How does a small protein get a grip on a surface that mixes oily and water-loving groups? Here two tryptophans and an isoleucine sit among amides, hydroxyls and charges of both signs, so a binder has to cover the greasy parts without stranding the polar ones. The target is a TIR domain-containing protein from Bacteroidota, annotated as CD-NTase-associated protein 12/Pycsar effector, and the binder is an 89-residue minibinder.

Target: MVQKKTIQTAITTSKLIISKEEFKTQINDRIDKGKTLLDYSVKVVSTSIDSRRKPYAKYDETEQQNFISEYNKWKQFNIELLKRSFDFADNEYLKEYEKAEYSVWSDWVKERKQDIQRQITIFESIIERLPLIPTNFDDKIVVTEKKISTNKIFIVHGHNNEIKQIVARTISKLKLEPIILHEQIEQGKTIIEKFEKNSSDVNFAIILLTADDEGKAKNETDFKTRARQNVVFEMGYFIGKLGRERVFLLLEDGVDKPGDLDGIVYIPIDKTEGWKLKLVRELKAAGYIVTADDL

Starting binder: MELKINVEFFDKDGIFIDVLVKDIEGDNKEELLEQFIREIRKVLKKHKDKIYRVKVEFKFLDDDKVYKIEGIVKDNVLKLLRKKFKKLQ

Nothing has been measured in a lab: structures and outcomes alike are computed. Each mutant carries swaps in the binder and is compared with the reference, the best design so far. Its swaps are kept only if it comes out ahead.

## Mutant 1: positions 4 and 15

Q: What does Lys4→Glu + Ile15→Pro do?

A: It is predicted to weaken binding. In the first strand, Lys4 lies against the target's Tyr56, Trp105 and Trp108, while Glu4 hydrogen-bonds to Ser106 instead. A long, positive side chain probably suits those rings better, though the loop proline may also cost something.

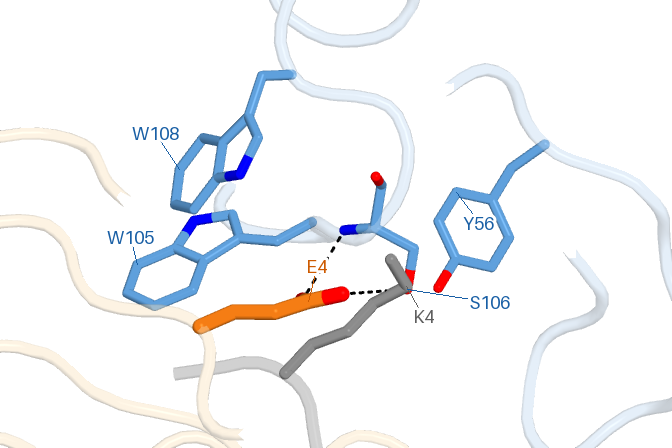
Lys4→Glu near Tyr56, Trp105, Ser106 and Trp108, with the old side chain gray, the new one orange and target residues blue. Throughout, dashed lines are the polar contacts of just the one model drawn; the discussion ignores those that don't recur across predictions.

## Mutant 2: positions 18 and 62

Q: How does Asp18→Asn + Asp62→Asn fare?

A: Computed binding holds steady. Residue 18 still only grazes the target's Gln65, and loop residue 62 settles closer to Ser51. Neither negative charge seems essential.

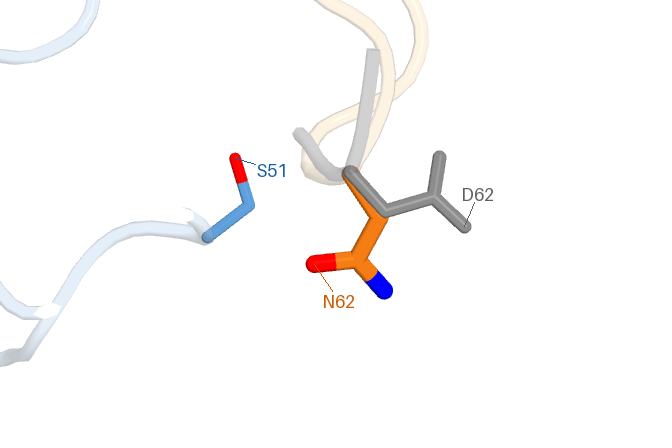
Asp62→Asn beside the target's Ser51.

## Mutant 3: positions 2 and 16

Q: What about Glu2→Asp + Phe16→Leu?

A: This mutant comes out behind in the prediction, and docks differently. The shorter Asp2 loses the salt bridge to the target's Lys58. The Phe16 ring rests on the target's helix at Asn72, Lys73 and Gln76, whereas Leu16 meets Ile68, Asn72 and Trp108. Either change could be responsible.

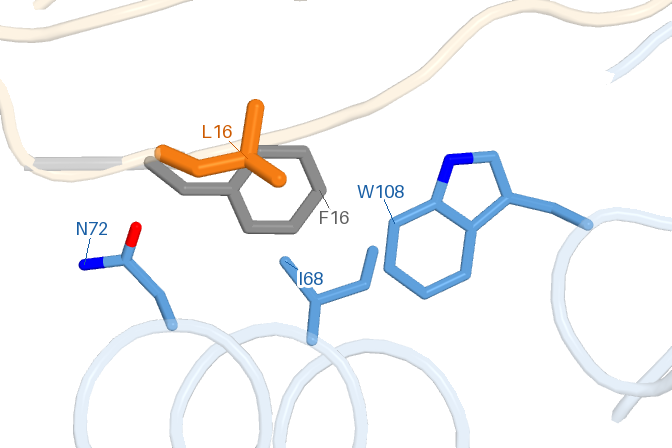
Phe16→Leu with the target's Ile68, Asn72 and Trp108, the old binder laid onto the new pose.

## Mutant 4: positions 57 and 62

Q: Does Glu57→Gln + Asp62→Glu change anything?

A: The prediction is about level. In the third strand, Gln57 leans on the target's Trp105 as the similarly shaped glutamate does, and Glu62 reaches Ser51 without evident benefit.

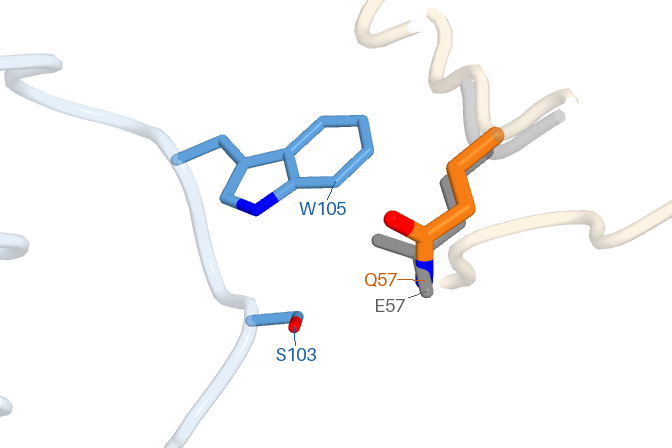
Glu57→Gln near the target's Ser103 and Trp105.

## Mutant 5: positions 16 and 25

Q: What comes of Phe16→Ile + Glu25→Leu?

A: Computed binding goes down. Ile16 keeps the target's Asn72 and Gln76 but loses Lys73, and residue 25 makes no lasting contact in either form. A broad ring plausibly covers this helix better than a branched chain.

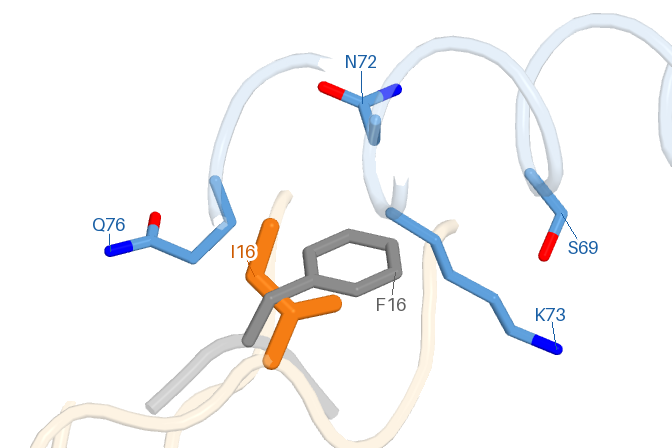
Phe16→Ile with the target's Ser69, Asn72, Lys73 and Gln76.

## Mutant 6: positions 6 and 22

Q: How does Asn6→Ser + Lys22→Leu compare?

A: The pair is computed to be unfavorable. Asn6 touches both Trp105 and Trp108 of the target, while the smaller serine reaches only Trp108. Leu22 brushes Glu61 and Trp108 as lysine does, but offers the glutamate no opposite charge. Both losses may count.

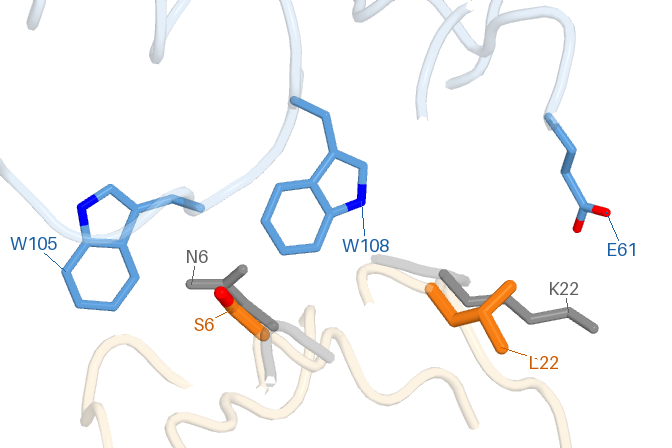
Asn6→Ser + Lys22→Leu near the target's Glu61, Trp105 and Trp108.

## Mutant 7: positions 15 and 19

Q: What happens with Ile15→Lys + Val19→Ala?

A: Predicted binding is essentially unchanged. Ala19, in the second strand, gives up the target's Ile68 and Ser69 but keeps its backbone hydrogen bond to Gln65, which may matter more. Lys15 finds no partner. Elsewhere, the binder's Glu57 moves from Trp105 to Ser103, and its Asp64 from Arg52 to Trp105.

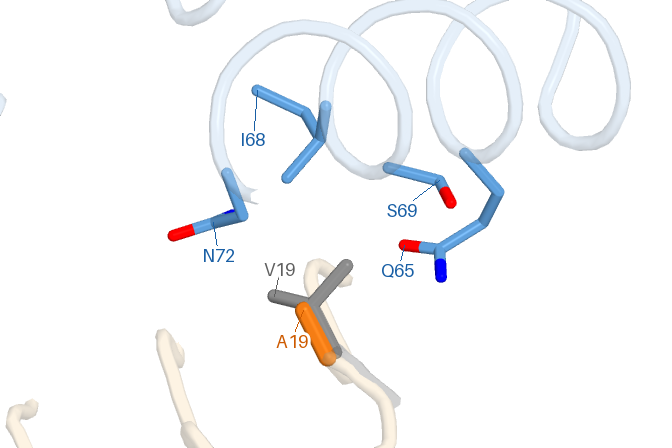
Val19→Ala with the target's Gln65, Ile68, Ser69 and Asn72.

## Mutant 8: positions 6 and 19

Q: What is the effect of Asn6→Tyr + Val19→Ile?

A: The mutant is predicted to bind worse. Tyr6 keeps both target tryptophans and adds a hydrogen bond to Asn72, and Ile19 also extends to Asn72. These added contacts don't explain the drop, though two larger side chains might crowd one spot.

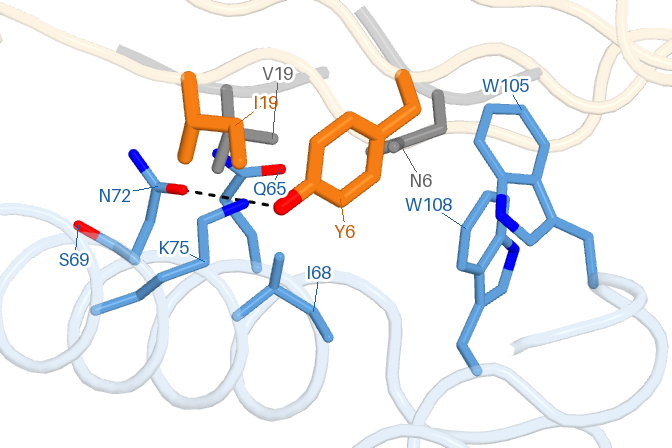
Asn6→Tyr + Val19→Ile with target residues including Ile68, Asn72, Trp105 and Trp108.

## Mutant 9: positions 22 and 62

Q: Where does Lys22→Phe + Asp62→Asn land?

A: Far behind in the prediction. Phe22 presses against the target's Glu61, while the binder's Val19 loses its backbone bond to Gln65 and its Phe16 loses Lys73. Asn62, now out of contact, was tolerated in mutant 2, so the likelier cause is the bulky ring displacing the second strand.

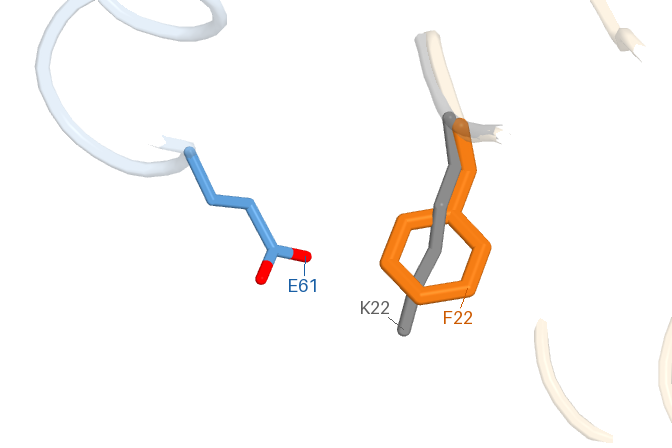
Lys22→Phe beside the target's Glu61.

## Mutant 10: positions 57 and 62

Q: And Glu57→Arg + Asp62→Thr?

A: Computed binding stays about the same. Arg57 lies on the target's Trp105 despite the reversed charge, and Thr62 just skims Ser51. Negative, neutral and positive side chains all appear acceptable at 57.

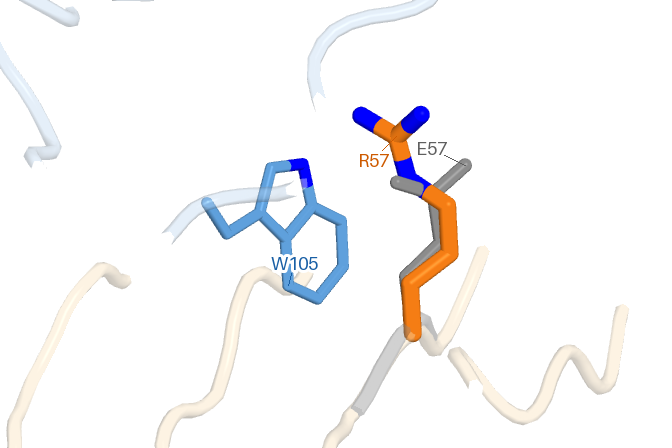
Glu57→Arg beside the target's Trp105.

## Mutant 11: positions 17 and 22

Q: What follows from Ile17→Trp + Lys22→Pro?

A: Computed binding falls sharply, and the binder cannot be placed reliably. In the reference, Ile17 has no stable target contact and Lys22 only light ones. Proline lacks a backbone NH and could disrupt the second strand, but the large tryptophan may contribute too.

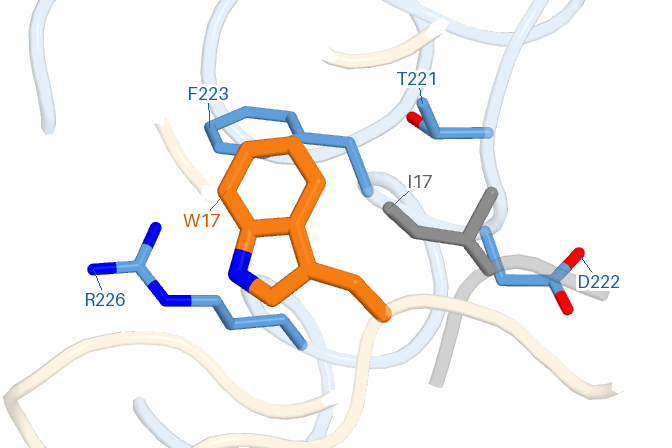
Ile17→Trp with the target's Thr221, Asp222, Phe223 and Arg226.

## Mutant 12: positions 16 and 63

Q: How does Phe16→Leu + Asp63→His turn out?

A: It is predicted to bind much worse. As in mutant 3, the pose changes and Leu16 sits by the target's Ile68, Asn72 and Trp108, away from Lys73 and Gln76. Residue 63 stays off the target. All three mutants lacking Phe16 trail in the prediction, which points to the ring, although each has a second swap.

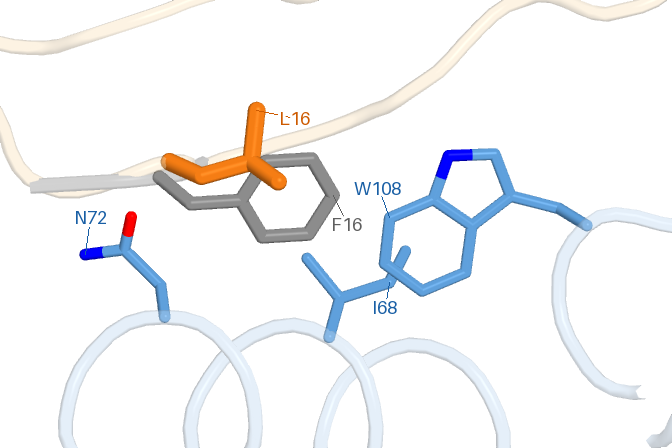
Phe16→Leu with the target's Ile68, Asn72 and Trp108, the old binder overlaid on the new pose.

## Mutant 13: positions 21 and 58

Q: What does Val21→Asp + Phe58→Leu bring?

A: A large loss in predicted binding, with no trustworthy pose. Val21 normally nestles against the target's Ile68 and Trp108 while its backbone bonds to Gln65. Burying a carboxylate there would probably be costly. Phe58 hardly meets the target, but shrinking it might disturb the binder's fold.

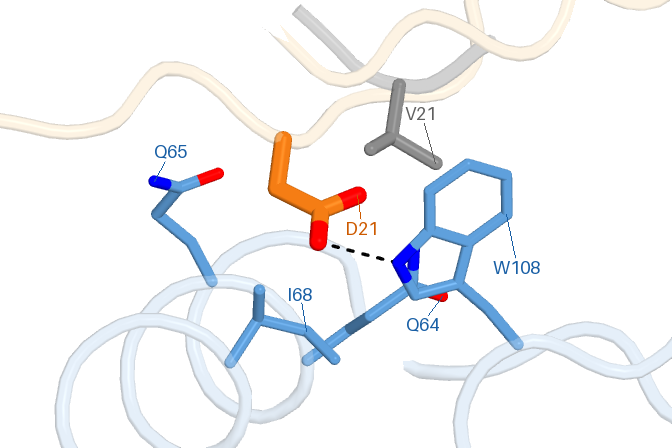
Val21→Asp with the target's Gln64, Gln65, Ile68 and Trp108.

## Mutant 14: positions 4 and 14

Q: What of Lys4→Leu + Gly14→Thr?

A: These swaps are predicted to weaken binding. Leu4 keeps the target's Trp105 and Trp108 but loses Tyr56, suggesting that greasiness cannot replace lysine's reach and charge. Thr14 makes no lasting contact, though it could strain a loop that had glycine's flexibility.

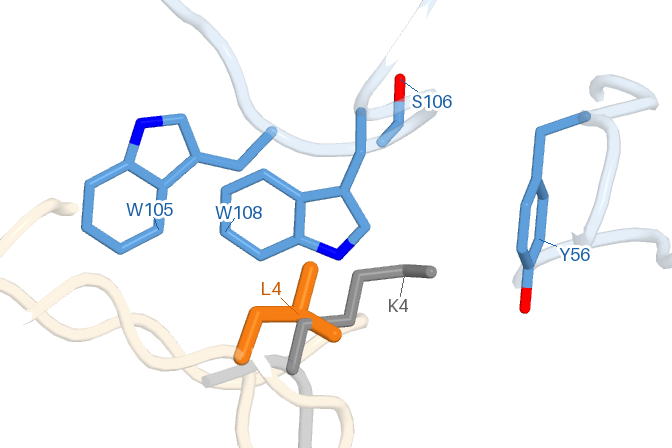
Lys4→Leu with the target's Tyr56, Trp105, Ser106 and Trp108.

## Mutant 15: positions 13 and 83

Q: How does Asp13→Tyr + Lys83→Arg fare?

A: It comes out ahead in the prediction and becomes the reference. Asp13 has no target partner, whereas Tyr13 lightly touches Val255 and Asp256, so removing a negative charge near that aspartate may help. Arg83, in a helix, stays off the interface.

The pose also shifts. The binder's Glu57 and Val66 gain the target's Ser103, its Asp64 trades Arg52 for Trp105, and its Asn6 and Glu57 leave Trp105. Mutant 7 shows the same rearrangement with no predicted gain, so the cause remains uncertain.

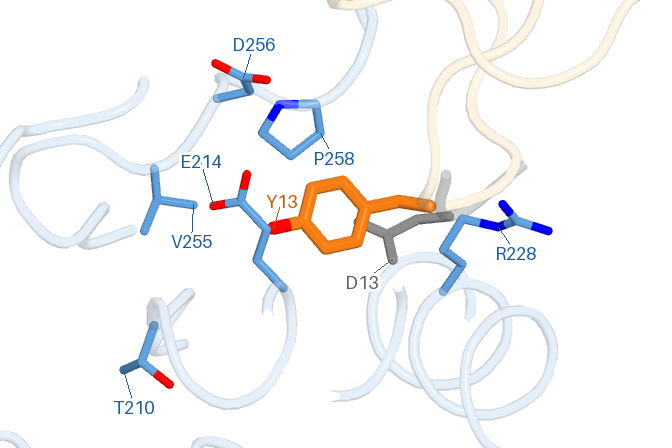
Asp13→Tyr with target residues including Arg228, Val255 and Asp256, the old binder laid onto the new pose.

## Mutant 16: positions 6 and 20

Q: What does Asn6→Tyr + Leu20→Val do?

A: Computed binding goes up, and this mutant takes over as the reference. Asn6 now touches only the target's Trp108. Tyr6 adds Ile68 and a hydrogen bond to Asn72, a sensible use of a ring with a polar tip. Val20 grazes Gln65 as leucine does, while neighboring Val21 gains contact there.

The same tyrosine appears in mutant 8, which trails in the prediction. Its value may depend on the shifted pose or on a smaller residue at 19, and Val20 may deserve some credit.

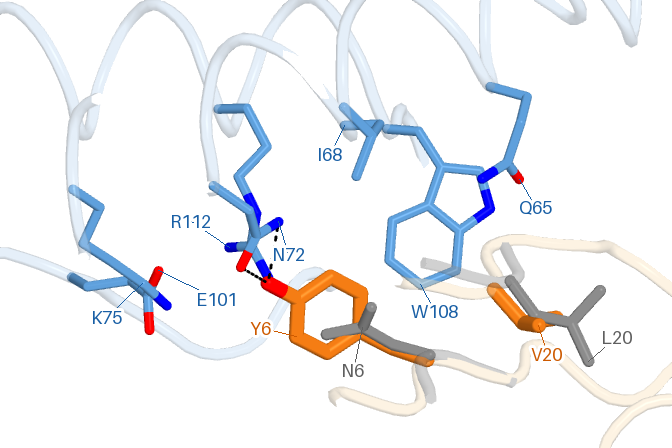
Asn6→Tyr + Leu20→Val with target residues including Gln65, Ile68, Asn72 and Trp108.

## Mutant 17: positions 5 and 61

Q: What happens with Ile5→Tyr + Leu61→Met?

A: The pair is computed to be unfavorable. Met61 keeps the target's Tyr56 and adds a backbone hydrogen bond with Ser51, while Tyr5 only skims the tryptophans. Contacts grow elsewhere too, so they don't account for the result. Tyr5 might fit the binder's own fold poorly.

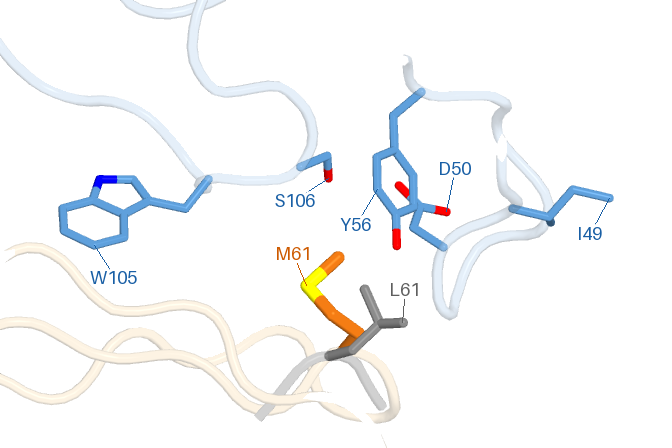
Leu61→Met with the target's Ile49, Asp50, Tyr56, Trp105 and Ser106.

## What this target wants

The best design is mutant 16, carrying Asn6→Tyr + Asp13→Tyr + Leu20→Val + Lys83→Arg. It is predicted to bind far better than the start, with a confidently modelled interface.

Final binder: MELKIYVEFFDKYGIFIDVVVKDIEGDNKEELLEQFIREIRKVLKKHKDKIYRVKVEFKFLDDDKVYKIEGIVKDNVLKLLRRKFKKLQ

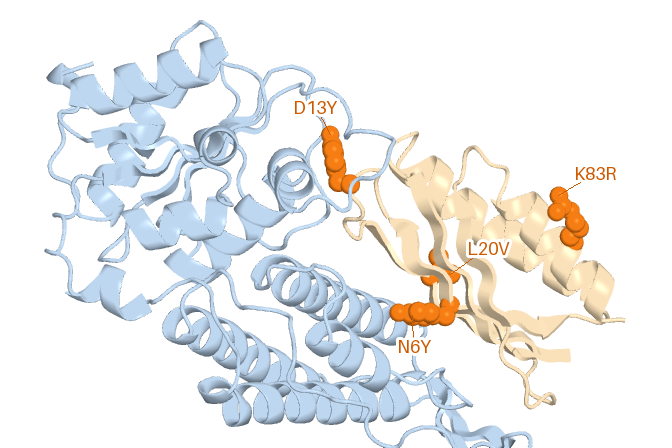
The final complex, target pale blue and binder pale orange, with side chains that differ from the start as orange spheres.

The predictions favor a binder whose second strand lies along the target's helix, with backbone bonds from positions 19 and 21 to Gln65. They favor a compact hydrophobic residue at 21 against Ile68 and Trp108, valine or alanine at 19, and phenylalanine at 16 across Asn72, Lys73 and Gln76. Lysine suits position 4, beside the tryptophans. In the final setting, tyrosine suits 6, where it reaches Asn72, and 13, at the rim.

Salt bridges complete the modelled interface, joining the binder's Glu2, Glu8 and Lys22 to the target's Lys58, Lys75 and Glu61. Positions 57 and 62 appear tolerant.

Since every swap comes paired, the warnings are inferences: avoid a charge at 21, a ring or proline at 22, a smaller aliphatic residue at 16, and enlarging 6 and 19 together. Extra contacts alone do not ensure better predicted binding.